Client: My antibody Fv covers a helix and the neighboring strands and loops of small nuclear ribonucleoprotein E from Albugo laibachii Nc14. What is that surface like?

The target: MSTRVQKPMTQPINLMFRFLQNKARVQIWLYEQTQTRIEGRIMGFDEYMNIVLDEAEEVDVKKAKRAPLGRILLKGDTITLMMSIDGSTRA

The starting design: VH: DVKLQESGGGSVKLGGSLKLSCVVSGFTFSSYIMSWVRQTPEKRLELVAVITNDADYIYYPDNVKGRFTISRDNAENTLYLQMSSLKSEDTALYYCARARGGTLIFDYWGQGTSVTVSS VL: DIQLTQSPASLAVSLGQRATISCRASQSVSLPDIHQLHWYQHKPGQPPKLLIKYASRLLSGVPARFSGSGSGTDFTLNIHPVEEEDTATYYCQHFNGAIVTFGGGTKLEIK

A model of the two together, with the target as the first chain:
């Protein structure tokens, strides 16, 4: 009997495709910026993982502050983690 | 060199069935989203089906949904299209196409396999 | 869904001249720094070939005589100077999620 450790997500292609298909709202963690997160609705991306978000907000985790950013482009090399937050974290 | 080779086309009567295959080489098949795209006799291009690299998401346009089934065998580097309940509007040249980087931008296509549906 | 209208449906261009092919979208296909409008070449007897991605970015190996431009709803593919091997049908393409739209195609002939 063996227990398999769930592999870290290293293949984002299916996830990004599904987020775009569903117009999902996501939370994005930034490289070397643990106190700030970006939230927004995925509107499009390219094969280099540059992502356009709409209704974007900058979230200061400690201060619980949100600043609206509108429609922004995030460069793929700044992203550490992405997760869907539809109906879970904004409320 | 990236190669995509479709097969299985032919003539079939209305309401009939066919199974298309696309054997690929020259890339890591299991890392790519794949699609079937068809060219009608009027030379229009239409998406037929999309399957993600691990088959956890599949998409069909309304005009083929319920009649066509896309599948893949990553161990055999083969993409499939099972077509059933064929209609005259399904007459087309069917292409196997590889998508780029999670987008539906198709950077490599096969030569196509011809399907003719006759009454 | 977005419709793509190509014009002209066909054209004949003398060797060495300029061919201009238009693609109009029924609504904007542009996002900041990402124009989701792409061009394919389909030569007789060959598979379709991706020429240009994101309106203006040539794929590797595509000759510099091909260029793309445009934003929003109006896009063009230019071929200058036109050469004999450019005889083909050219398609523009947009996608949004799994919904893929192709233009109706433009047939280019060289005189």
């Amino acid at each position: 009997m063996s227990t398999r450790v769930q592999k870290p997500m290293t293949q984002p292609i299916n996830l990004m495709f599904r987020f775009l298909q569903n117009k999902a709202r996501v939370q994005i963690w930034l490289y070397e910026q643990t106190q700030t997160r970006i939230e927004g609705r995925i509107m499009g991306f390219d094969e280099y993982m540059n992502i356009v978000l709409d209704e974007a907000e900058e979230v200061d985790v400690k201060k619980a502050k949100r600043a609206p950013l509108g429609r922004i482009l995030l460069k793929g090399d700044t992203i550490t983690l992405m997760m869907s937050i539809d109906g879970s974290t904004r409320a | 060199d990236v190669k995509l080779q479709e097969s299985g086309g032919g003539s079939v009567k209305l309401g009939g069935s066919l199974k298309l295959s696309c054997v690929v080489s020259g890339f890591t098949f299991s890392s790519y989203i794949m699609s079937w795209v068809r060219q009608t006799p009027e030379k229009r291009l239409e998406l037929v089906a999309v399957i993600t690299n691990d088959a956890d998401y599949i998409y069909y346009p309304d005009n083929v949904k319920g009649r066509f089934t896309i599948s893949r065998d990553n161990a055999e580097n083969t993409l499939y299209l099972q077509m059933s309940s064929l209609k005259s509007e399904d007459t087309a040249l069917y292409y196997c196409a590889r998508a780029r980087g999670g987008t539906l931008i198709f950077d490599y296509w096969g030569q196509g396999t011809s399907v003719t549906v006759s009454s | 869904d977005i419709q793509l209208t190509q014009s002209p449906a066909s054209l004949a261009v003398s060797l060495g001249q300029r061919a201009t092919i238009s693609c109009r979208a029924s609504q904007s296909v542009s996002l900041p720094d990402i124009h989701q409008l792409h061009w394919y070449q389909h030569k007789p007897g060959q598979p379709p070939k991706l020429l240009i991605k994101y309106a203006s970015r040539l794929l590797s190996g595509v000759p510099a005589r091909f260029s793309g431009s445009g934003s929003g709803t109006d896009f063009t593919l230019n071929i200058h100077p036109v050469e004999e091997e450019d005889t083909a049908t050219y398609y523009c393409q947009h996608f949004n999620g799994a919904i893929v739209t192709f233009g109706g195609g433009t047939k280019l002939e060289i005189k």

Consultant: The helix offers hydrophobic Ile13 and Phe17 beside polar Asn14, Arg18 and Gln21, mostly to the heavy chain. The light chain covers strand residues Met43 to Phe45 and Val52, and both chains reach acidic Asp46 and Glu47. I label binder residues heavy or light, numbered sequentially along each chain; the others are the target's. All structures and outcomes here are a model's predictions, plausible but never measured.

Client: Suppose heavy Y57E + heavy G102Y were present. Would the Fv become a poorer binder?

Consultant: No, it is predicted to be a better one, and becomes the baseline. In CDR-H2, heavy Glu57 gives up the tyrosine's contacts with Phe17 and Gln21 but forms a salt bridge with Arg18. In CDR-H3, where glycine only grazed the target, heavy Tyr102 lies against Ile13, Met16, Phe17, Phe45, Asp46 and Glu47, and hydrogen-bonds to the backbone of Asp46 and Met49. Both substitutions look sensible, but this round cannot divide the credit.

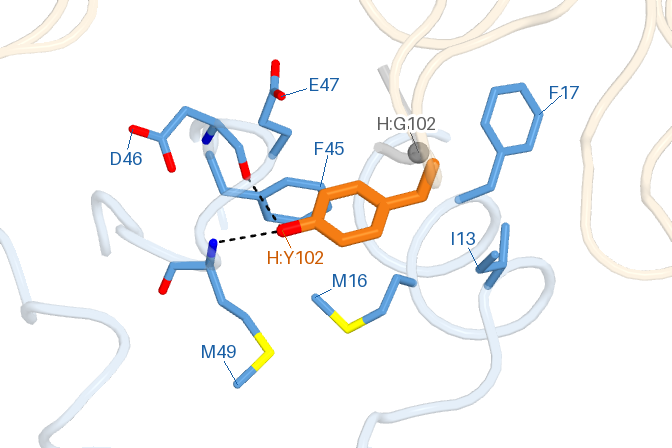
Heavy G102Y among Ile13, Met16, Phe17 and Phe45, with the old side chain gray, the new one orange and target residues blue. The close-ups each come from a single predicted structure, whose polar contacts are dashed; a bond that most other predictions lack is treated as absent in the text.

Client: How would binding shift with heavy Y102W?

Consultant: It would likely weaken. Tryptophan still touches Met16, Phe17 and Phe45, but loses Ile13 and the backbone hydrogen bonds. I infer that a larger ring cannot replace a well-placed hydroxyl.

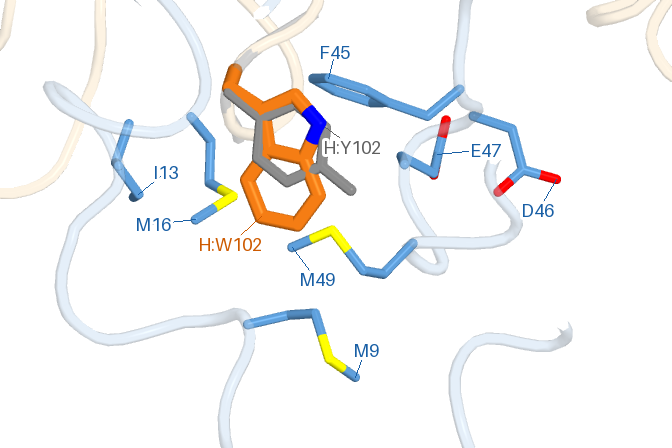
Heavy Y102W with the target's Ile13, Met16, Phe45 and Met49.

Client: Does the heavy G101R variant hold the target more tightly?

Consultant: Seemingly yes, by the prediction, so it is carried forward. The glycine only brushed Ile13, whereas heavy Arg101 rests against Glu47 and hydrogen-bonds to its backbone, as heavy Tyr102 now does too. Positive charge plausibly suits this acidic patch, although no new salt bridge appears.

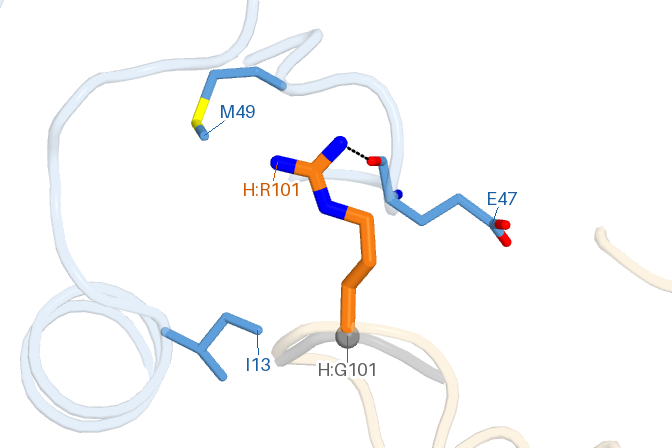
Heavy G101R near the target's Ile13, Glu47 and Met49.

Client: Is binding worse or better with light P32M?

Consultant: Far worse, as computed. Light Pro32 in CDR-L1 sits against Val52, and with methionine the model cannot place the binder reliably. Proline's rigidity may shape this loop, but there are no trustworthy new contacts to support that.

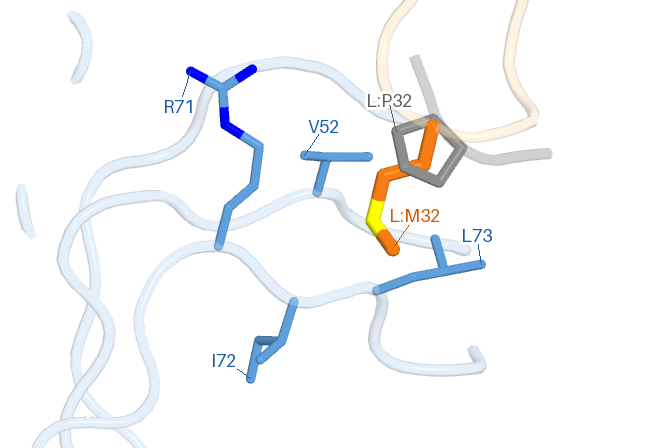
Light P32M near the target's Val52, Arg71 and Leu73.

Client: Suppose we had heavy E57F + heavy Y102Q. Would that be a poorer binder?

Consultant: Yes, a far poorer one is predicted. Heavy Phe57 reaches Phe17 and Gln21 but forfeits the Arg18 salt bridge. Heavy Gln102 touches Asn14, Met16 and Phe45, without the tyrosine's backbone hydrogen bonds or its contacts with Ile13 and Phe17. Either loss could matter, and the baseline stays.

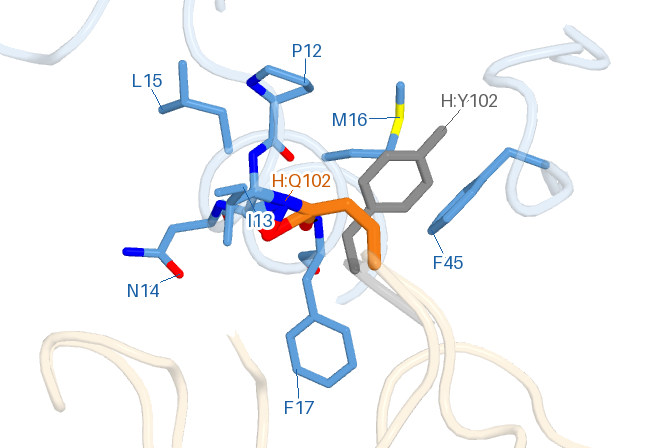
Heavy Y102Q with the target's Ile13, Asn14, Met16, Phe17 and Phe45.

Client: How would binding respond to heavy I33F + heavy T52D?

Consultant: It would likely weaken greatly. In the baseline, heavy Ile33 in CDR-H1 meets Ile13 and Phe17, while heavy Thr52 meets Asn14 and Phe17. The variant has no dependable bound structure. Extra bulk or a charge beside Phe17 could be responsible, but this round does not separate them.

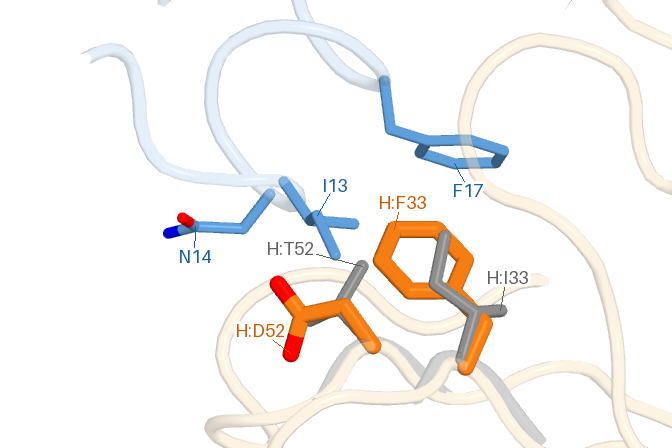
Heavy I33F + heavy T52D laid onto the earlier design's pose, beside Ile13, Asn14 and Phe17.

Client: Does heavy Y102L give a tighter hold?

Consultant: Seemingly not; the modelled grip loosens. Leucine keeps Ile13, Met16 and Met49 but loses Phe17 and Phe45, and its side chain cannot hydrogen-bond. The salt bridge from heavy Asp56 to Arg18 also goes. Hydrophobicity alone appears insufficient here.

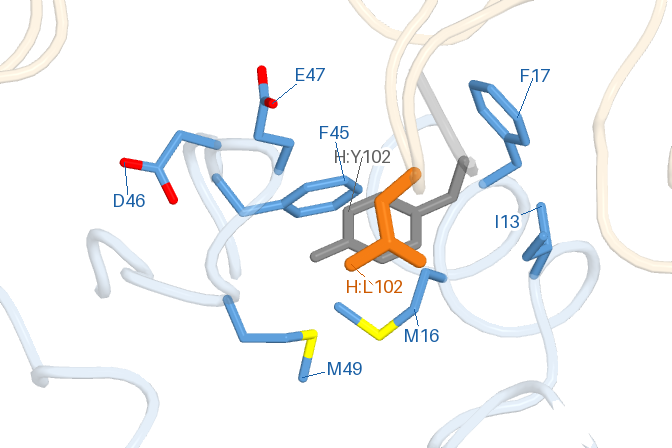
Heavy Y102L with the target's Ile13, Met16, Phe17, Phe45 and Met49.

Client: Is binding worse or better with light A98G?

Consultant: Better, by the prediction, and this becomes the baseline. The CDR-L3 position loses its contact with Phe17 but keeps its backbone hydrogen bond to Gln21. Heavy Val50 now reaches Phe17, and light Ile34 gains Asp46 and Asn50, though light Asn96 loses a hydrogen bond to Lys23. Removing the methyl group may let the surfaces settle together differently.

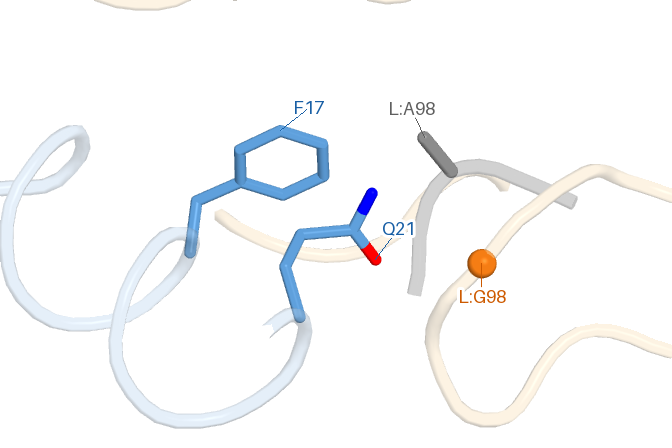
Light A98G beside the target's Phe17 and Gln21.

Client: Suppose light P32M were present on this new baseline. Would it be a poorer binder?

Consultant: Yes, again far poorer in the prediction. No credible arrangement replaces the one with proline against Val52, so the glycine in CDR-L3 does not seem to make methionine acceptable.

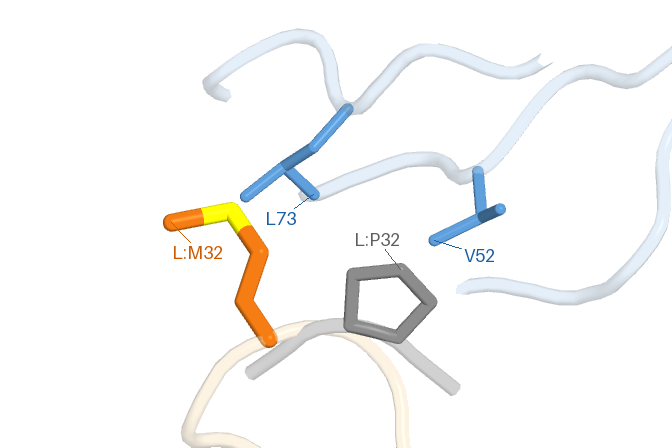
Light P32M laid onto the earlier design's pose, near Val52 and Leu73.

Client: How would binding shift if the Fv took on light L31F?

Consultant: It would likely weaken sharply. Light Leu31 lies over Met43, Gly44 and Val52, and with phenylalanine the binder's position becomes uncertain. A broad, rigid ring may not fit so close to the strands, though that is only an inference.

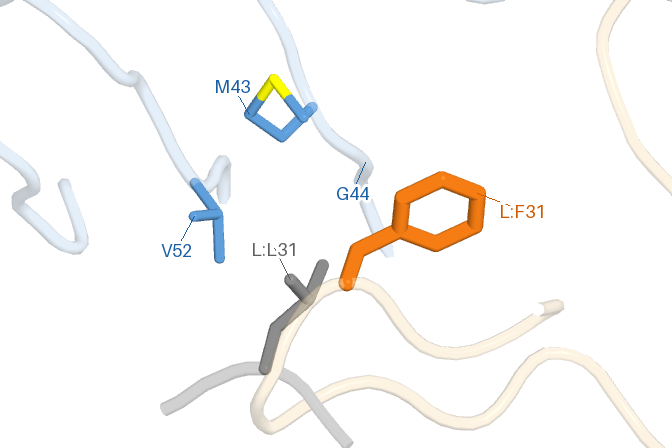
Light L31F laid out beside the target's Met43, Gly44 and Val52.

Client: Does the heavy Y59A variant hold on more tightly?

Consultant: Seemingly not; its predicted grip loosens. Heavy Tyr59 covers Phe17 and Gln21, while alanine scarcely reaches Gln21. Heavy Glu57 picks up Phe17, but heavy Arg101 and heavy Tyr102 both lose Ile13. The ring probably helps seat the binder along the helix.

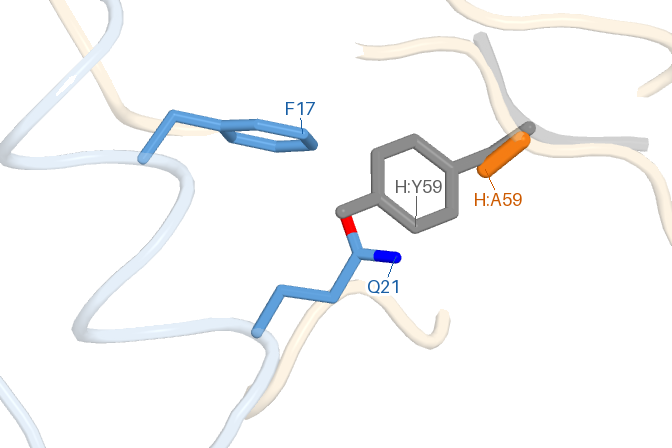
Heavy Y59A beside the target's Phe17 and Gln21.

Client: Is binding worse or better with heavy R100N?

Consultant: Worse, as modelled. Arginine lies along Glu47 and forms a salt bridge with it, whereas the shorter, neutral asparagine offers only a hydrogen bond. Light Lys53 also loses its hydrogen bond to Tyr48. A new salt bridge from light Arg57 to Asp46 apparently does not compensate.

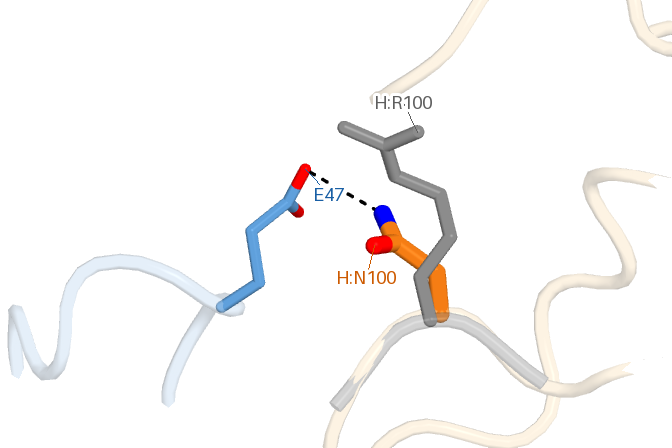
Heavy R100N beside the target's Glu47.

Client: Suppose heavy Y102L were present alongside light Gly98. Would that be a poorer binder?

Consultant: Yes, and this time the predicted loss is large. Leucine touches Ile13, Met16, Phe45, Glu47 and Met49, yet again lacks the backbone hydrogen bonds. It also loses Phe17, as do heavy Val50, heavy Thr52 and heavy Tyr59, which suggests that the tyrosine supports the surrounding interface.

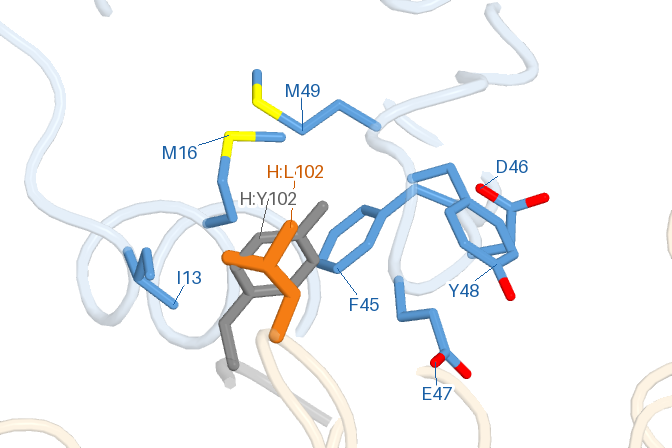
Heavy Y102L with the target's Ile13, Met16, Phe45, Glu47 and Met49.

Client: How would binding shift with light Q36V?

Consultant: It would likely weaken a great deal. Light Gln36 hydrogen-bonds to the backbone of Phe45, which valine's short, nonpolar side chain cannot do. That is a plausible cause, but the variant's placement is too uncertain to confirm it.

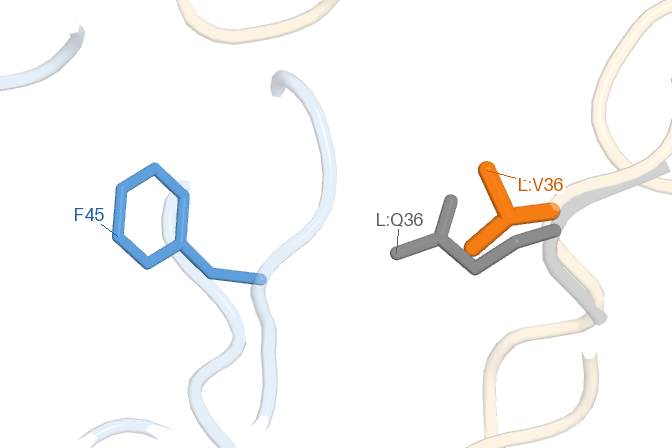
Light Q36V laid onto the earlier design's pose, beside Phe45.

Client: Does light I34L tighten the hold?

Consultant: Seemingly not; the computed grip loosens greatly. Leucine keeps Phe45 and Asp46 but loses Asn50. Heavy Tyr102 loses Phe17 and its hydrogen bond to the Asp46 backbone, and heavy Arg101 loses Ile13. The two side chains are isomers, so the position of the branch probably matters, though these contacts only partly explain so large a drop.

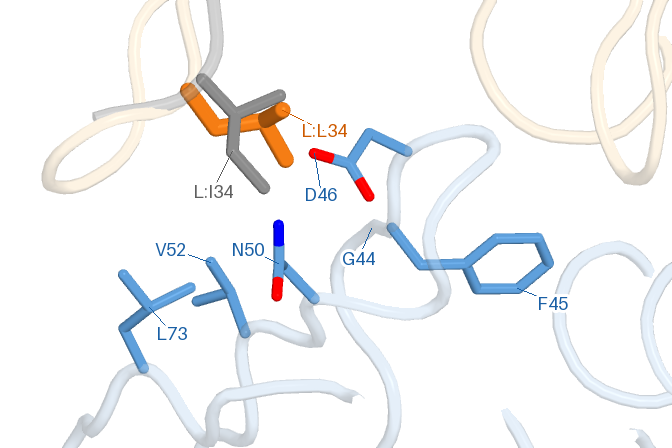
Light I34L near the target's Phe45, Asp46 and Asn50.

Client: Which design comes out best overall?

Consultant: The one carrying heavy Y57E + heavy G101R + heavy G102Y + light A98G. It is predicted to bind far better than the start, with moderate confidence in the interface.

Its sequence: VH: DVKLQESGGGSVKLGGSLKLSCVVSGFTFSSYIMSWVRQTPEKRLELVAVITNDADEIYYPDNVKGRFTISRDNAENTLYLQMSSLKSEDTALYYCARARRYTLIFDYWGQGTSVTVSS VL: DIQLTQSPASLAVSLGQRATISCRASQSVSLPDIHQLHWYQHKPGQPPKLLIKYASRLLSGVPARFSGSGSGTDFTLNIHPVEEEDTATYYCQHFNGGIVTFGGGTKLEIK

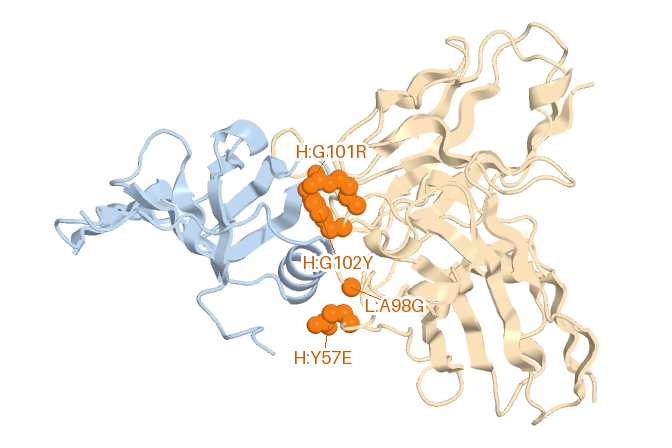
The whole final complex, with the target pale blue, the binder pale orange and side chains that differ from the start as orange spheres.

Client: So what does this target want from a binder?

Consultant: The predictions favor tyrosine at heavy 102, with its ring among Ile13, Met16, Phe17 and Phe45 and hydrogen bonds to the nearby backbone. Tryptophan and leucine both fall short. They favor arginines at heavy 100 and 101 facing Glu47, an aromatic at heavy 59 over Phe17, and glycine at light 98. Glutamate at heavy 57 complements Arg18, though it is never tested alone.

Along the strands, they favor keeping light Leu31, Pro32 and Ile34 for their shapes and light Gln36 for its hydrogen bond. Avoid even conservative-looking substitutions in that loop, and avoid combining extra bulk at heavy 33 with an acid at heavy 52.